Designing a minibinder against MraZ

A protein surface that mixes oily side chains with acidic ones poses a chemical problem: a binder must shield the first kind from water without leaving the second buried and unpaired. The site considered here is such a surface, on the transcriptional regulator MraZ from Neisseria gonorrhoeae.

Target sequence: MFGGAHELSIDSKGRLAVPAKFRDILSRLYTPAVVATLESKHKLLMYPVAEWEKVAAQLLNLKVADNPVLRRFQNLLLHNAEILEWDSAGRVLVPAGLRKRVDFDREVVLVGRANRLELWGREQWEAEMVQALDDDPDELAFQLSQTDLQL

Starting minibinder, 93 residues: MSEEEELEEKLEEYIEKLEEEYEELKEKVDEDMAEKMEEIIEKIKSGDRSPEIIEELKEDLRELKEDVDPDMNVFAVVLMLVIQRMMRLAARQ

This is the structural model for those sequences.
Amino acid sequence: MFGGAHELSIDSKGRLAVPAKFRDILSRLYTPAVVATLESKHKLLMYPVAEWEKVAAQLLNLKVADNPVLRRFQNLLLHNAEILEWDSAGRVLVPAGLRKRVDFDREVVLVGRANRLELWGREQWEAEMVQALDDDPDELAFQLSQTDLQL
Amino acid sequence: MSEEEELEEKLEEYIEKLEEEYEELKEKVDEDMAEKMEEIIEKIKSGDRSPEIIEELKEDLRELKEDVDPDMNVFAVVLMLVIQRMMRLAARQ
């Protein structure tokens, strides 16, 4: 179970220091590796190996023959998936092919999302948080009323 | 069924799918690529699960993905799933 947001930097060689807390979770409950892929130009998804396998199996079974939007999405996630293992210093190399596809460079935030991690550009992440705090409270209350969530 | 038995069973399913994709593609891709795919399958079916074989398969996957051929997407994805299953089995030992 991954949680929290960690402000980090990608170094000049493309390496990212994975927080020890996340590495401990991965090593104890999964495999000491992550699978990174694209979802959009704003963020990378990083799954534990076992969680990515579940996603990949579903994507392989997705019926896309008559839906070019779904076919492109399937290809985006599957084609760009890379297995990343950290070195002795706890760093993973974010592949150049992935780094060329996103709209961020060195300043990033690694975010825990229960069963996966997300790597965001810091600027875009801050914009998302500003928008969330500025959302109309009445609209938020309406949307929450349509769910079972209790805060 | 134990978690290890489930991992091994799923690995066998992925190996079968990998072979099916090879058989479909071998006459559509060039001869060098078909030979590469056959070599990959032979490594997997040898039963060798050493870290050295896993690293060789990871390198093979990287080489396949450099040749951005849409027809190879499914083979490459299934190969990735085979590698991931082998890594999970190795981690349990």

All structures and outcomes described here are a model's predictions, and none comes from an experiment. Each candidate is made by mutating the current lead, the best binder so far.

What does Q84L/M87F/A91S do to the starting design? It becomes more likely to bind, by the model, and this candidate is now the current lead. The start has no reliable placement on MraZ. Now, from binder helix 4, Leu84 rests on target Val49 and Ile83, Phe87 covers target Thr31, Ala33, Val49 and Glu85, and Ser91 grazes a loop. Added nonpolar surface probably helps seat the helix.

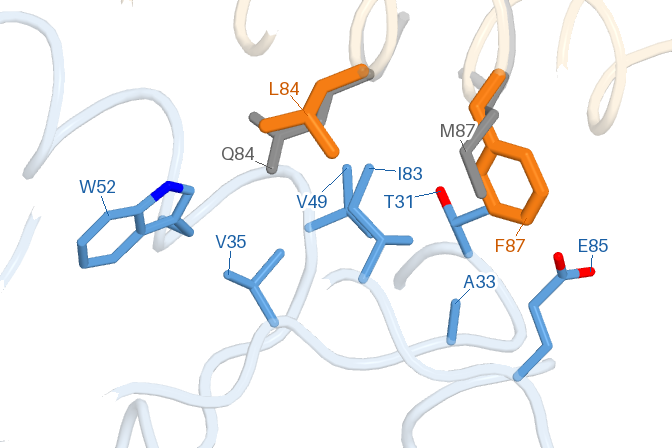
Q84L/M87F near target Thr31, Val49 and Ile83, with old side chains gray, new ones orange and target residues blue. Throughout, dashed lines are the polar contacts of just the one model drawn; a bond that most other predictions lack is treated as absent in the text.

How does Y14H/R85S/R88M fare? The model finds it less likely to bind. In the current lead, target Glu53 takes a hydrogen bond from Tyr14 on binder helix 1 and forms salt bridges with Arg85 and Arg88 on helix 4. The replacements keep none of these bonds, a loss that likely outweighs new hydrogen bonds to target Asn75.

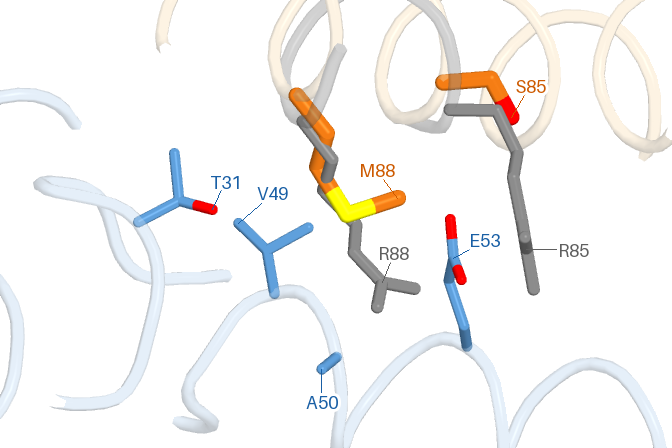
R85S/R88M beside target Val49, Ala50 and Glu53.

What follows from F87M alone? Binding is predicted to be more likely, and the candidate becomes the current lead. The restored Met87 trades the ring's contacts with target Thr31, Ala33 and Val49 for Ile83, while keeping Glu85. Binder Met80 also reaches target Ile83, and binder Lys65 pairs with target Glu82. A flexible side chain may let the helix settle better, and the earlier gain evidently does not require phenylalanine.

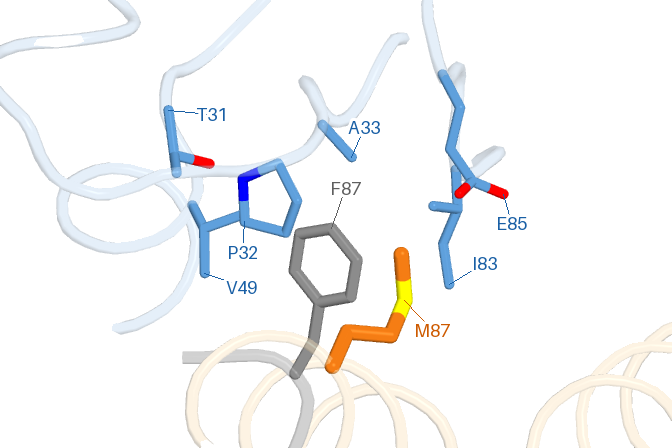
F87M among target Thr31, Val49, Ile83 and Glu85.

How does the model judge V77M/M80K/R88V? It is far less likely to bind, with no dependable bound arrangement. On helix 4 of the current lead, Val77 contacts target Leu60 and Leu78, while Met80 lies against target Trp52 and Ile83. Putting a charged lysine in that oily patch is a plausible cause, though the other mutations may contribute.

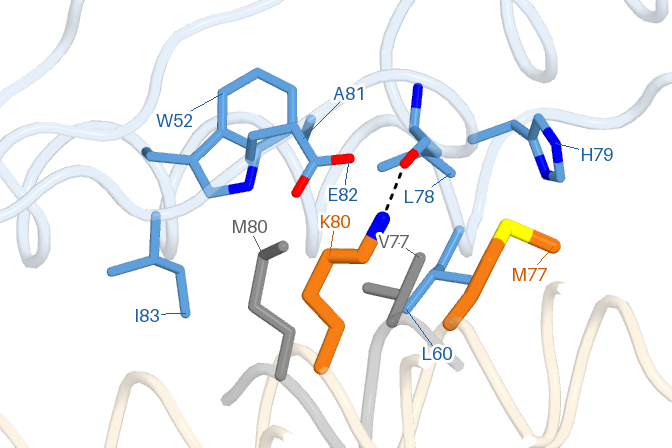
V77M/M80K with target Trp52, Leu60, Leu78 and Ile83.

What about M37A/I53M/L84V? This candidate is more likely to bind, by the model, and all three mutations carry forward. Binder positions 37 and 53, on helices 2 and 3, make no lasting target contact before or after. Val84 gives up leucine's contact with target Val35, keeps Val49 and Ile83, and adds Trp52 and Glu53. The smaller side chain may fit more snugly, although indirect effects of the other mutations remain possible.

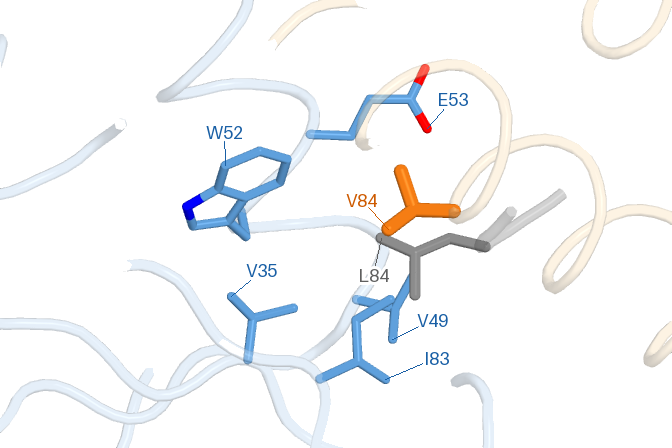
L84V amid target Val35, Val49, Trp52, Glu53 and Ile83.

Where does K58R/R88E/S91E leave the design? Predicted binding becomes far less likely. Arg58 on binder helix 3 preserves lysine's salt bridge to target Glu85, and Glu91 leans on target Thr31 and Pro32. Binder Glu88, however, replaces a salt bridge to target Glu53 with a nearby like charge, making repulsion the leading suspect.

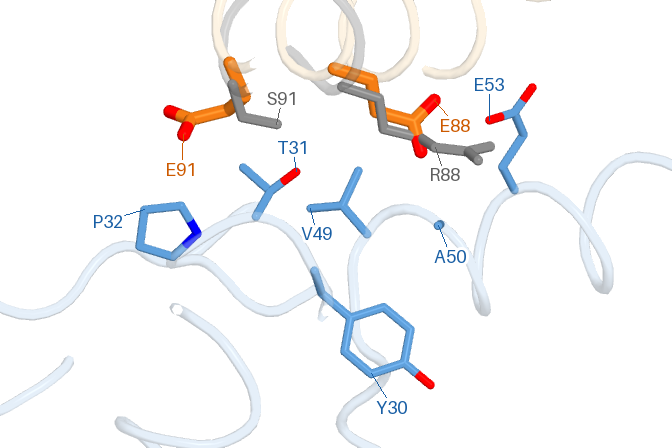
R88E/S91E near target Thr31, Pro32, Val49 and Glu53.

What is the effect of V74L? The candidate is about as likely to bind, by the model, so the current lead stays. Either side chain, early in helix 4, only brushes target Leu60. Some packing on target Trp52 and Glu82 is lost elsewhere, but the position itself seems peripheral.

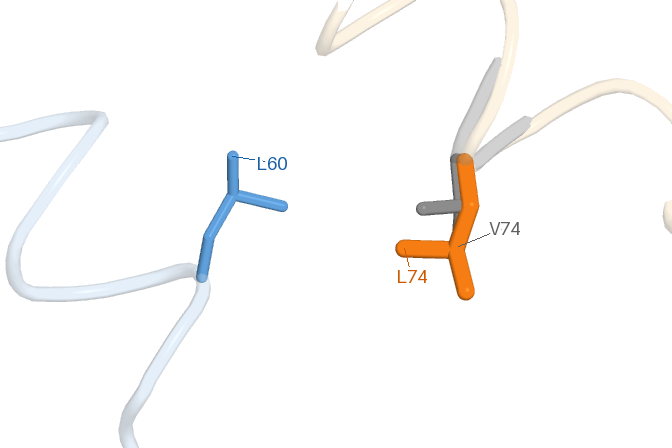
V74L next to target Leu60.

How does I44Y/M87E/S91E compare? The model rates it far less likely to bind and cannot place it with confidence. In the current lead, Ile44 on helix 2 has no stable target contact, Met87 rests on target Thr31 and Ile83, and Ser91 skims the edge. The new glutamates may sacrifice packing while bringing negative charge to an already acidic surface.

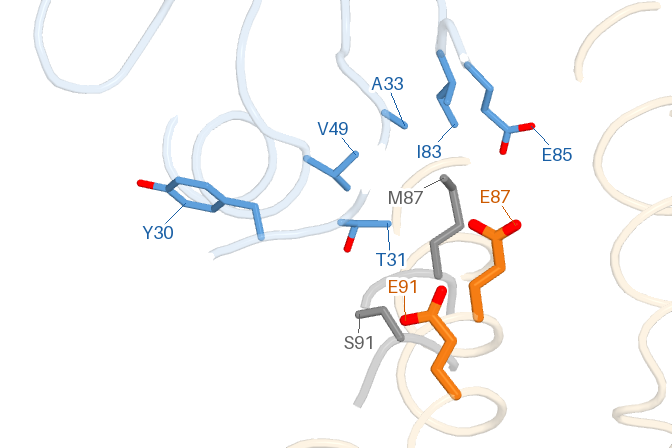
M87E/S91E alongside target Tyr30, Thr31, Ile83 and Glu85.

What happens with N73R/M80Q/M87R? Binding is far less likely in the prediction. Binder Arg73 loses asparagine's hydrogen bond to target His79. Gln80 exchanges methionine's broad packing for hydrogen bonds, and Arg87 leaves target Thr31 and Ile83 for a salt bridge with Glu85. The new polar bonds apparently fail to repay the lost nonpolar contact.

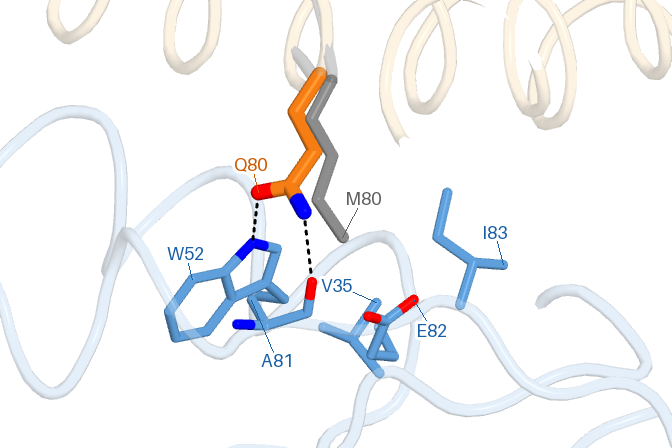
M80Q with target Val35, Trp52, Ala81 and Ile83.

What does L64I/V84L/S91A bring? By the model, this design is less likely to bind. Binder position 64 stays off the interface and position 91 remains marginal. Leu84 regains target Val35 but loses Trp52 and Glu53, while binder Tyr14 and Met80 lose their respective holds on target Glu53 and Trp52. This again suggests that valine fits better, without isolating its effect.

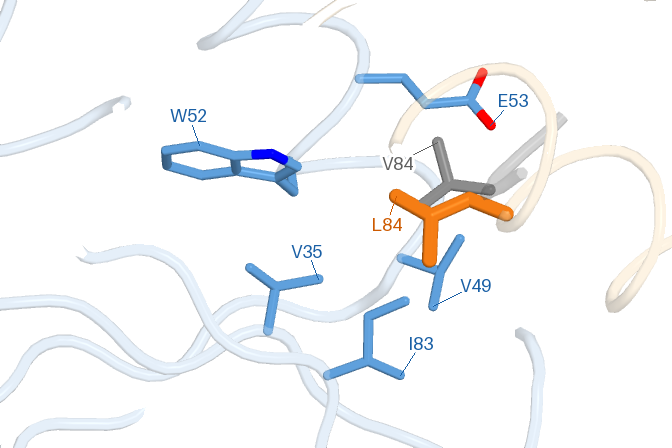
V84L among target Val35, Val49, Trp52 and Glu53.

How does R85K turn out? It is far less likely to bind, according to the model. Lysine forms a salt bridge to target Glu53, just as arginine does. Binder Val84 loses contact with target Ile83 and binder Lys65 gains target His79, but these changes do not explain so large a drop.

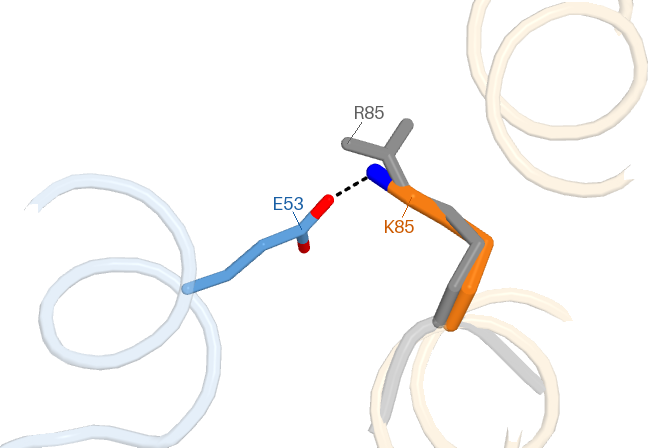
R85K beside target Glu53.

What comes of Y14N/V77Y/R85D? The modelled chance of binding falls sharply, and no trustworthy complex emerges. Binder Tyr14 and Arg85 both engage target Glu53 in the current lead, and aspartate could repel it instead. Tyrosine may also be too bulky where binder Val77 meets target Leu60 and Leu78.

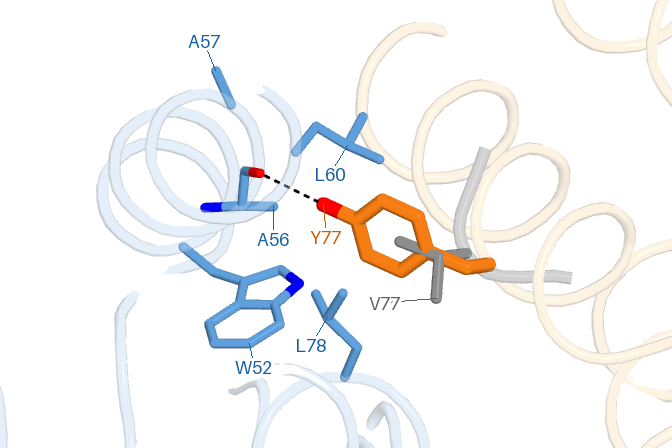
V77Y near target Trp52, Ala56, Leu60 and Leu78.

Where does M80I/M87Q/R88I stand? It is far less likely to bind, by the model, which finds no convincing placement. The mutations remove both binder methionines that lie on target Ile83, along with the salt bridge from Arg88 to target Glu53. Isoleucine is oily, but its short, branched shape may not reproduce the reach of Met80.

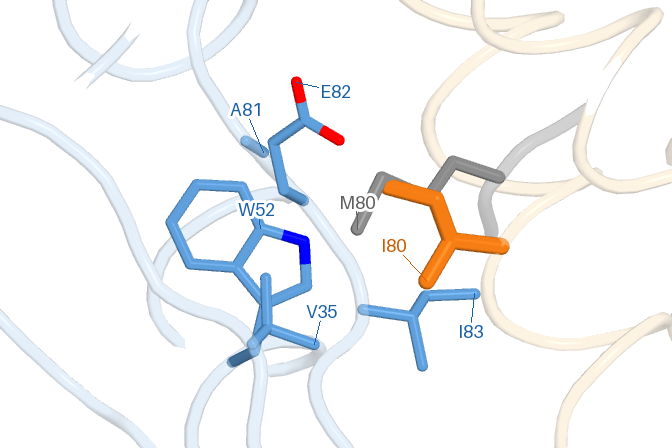
M80I amid target Val35, Trp52, Glu82 and Ile83.

And K65L/V77Y/V84Y? The model makes binding far less likely and leaves the binder's position uncertain. Leucine cannot supply the hydrogen bond from Lys65, on binder helix 3, to the backbone of target Ala81. The tyrosines replace compact valines that sit directly against the target, so crowding is a reasonable guess.

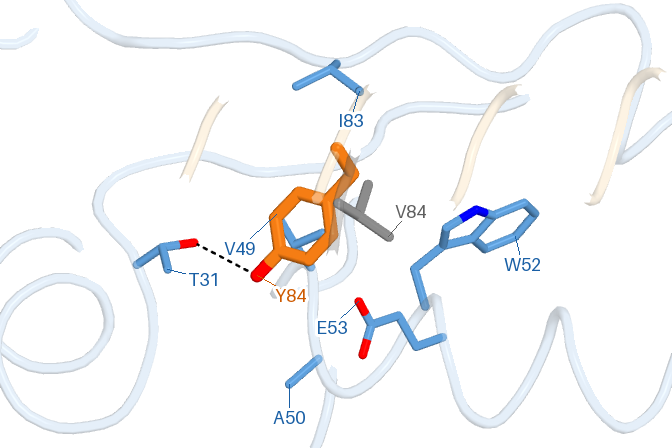
V84Y with target Val49, Trp52, Glu53 and Ile83.

What does M80Q do on its own? It leaves the design less likely to bind in the model. Binder Met80 spans target Val35, Trp52, Ala81, Glu82 and Ile83, whereas glutamine hydrogen-bonds to Trp52 and the Ala81 backbone. Binder Leu81 and Val84 also lose contact with target Trp52. With the mutation isolated, nonpolar packing appears to be worth more here than hydrogen bonding.

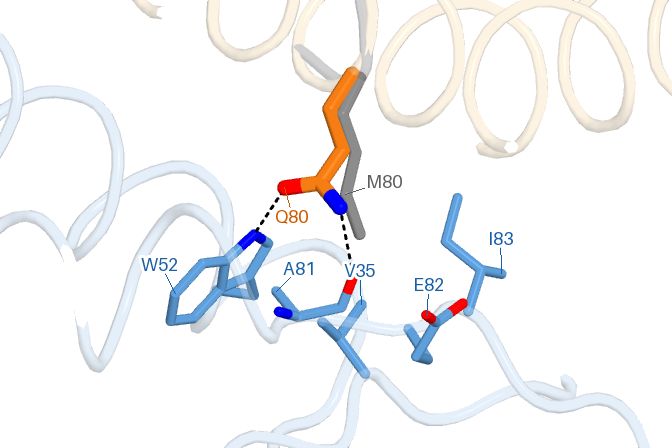
M80Q beside target Trp52, Ala81, Glu82 and Ile83.

How does Y14K/V74L/R85H perform? By the model, it is less likely to bind. Binder Lys14 hardly reaches target Glu53, which tyrosine hydrogen-bonds, and His85 replaces the salt bridge to that residue with hydrogen bonds. Binder Leu74 stays peripheral, while Met80, Leu81 and Val84 all lose target Trp52. Weaker charge pairing and looser packing could both contribute.

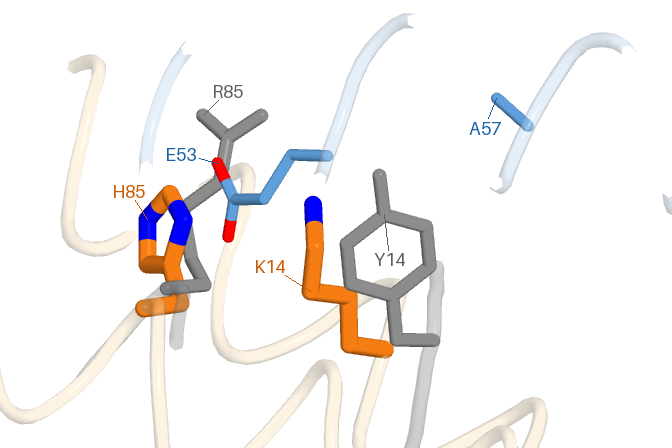
Y14K/R85H near target Glu53 and Ala57.

The best design overall is the one produced by M37A/I53M/L84V. It differs from the start by M37A/I53M/Q84V/A91S and is far more likely to bind, by the model, with a confidently predicted interface.

Final sequence: MSEEEELEEKLEEYIEKLEEEYEELKEKVDEDMAEKAEEIIEKIKSGDRSPEMIEELKEDLRELKEDVDPDMNVFAVVLMLVIVRMMRLASRQ

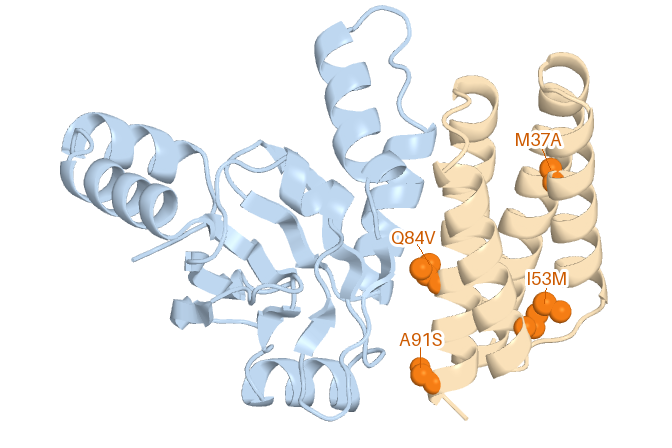
The whole final complex, with the target pale blue, the binder pale orange and side chains that differ from the start as orange spheres.

The predictions favor a binder whose helix 4 presents compact or flexible nonpolar side chains. That means valine at 77 for target Leu60 and Leu78, methionine at 80 and leucine at 81 around target Trp52, valine at 84 among target Val49, Trp52 and Ile83, and methionine at 87 for target Thr31 and Ile83.

Around this core, they favor polar partners. Binder Tyr14, Arg85 and Arg88 surround target Glu53, with arginine strongly preferred to lysine at 85. Binder Lys58 pairs with target Glu85, while binder Lys65 and Asn73 hydrogen-bond to the target's Ala81 backbone and His79, respectively.

Single mutations argue against glutamine at binder position 80 and phenylalanine at 87. Combined mutations suggest, less firmly, avoiding large rings at 77 and 84, charges at 80 and 87, and acidic side chains facing target Glu53.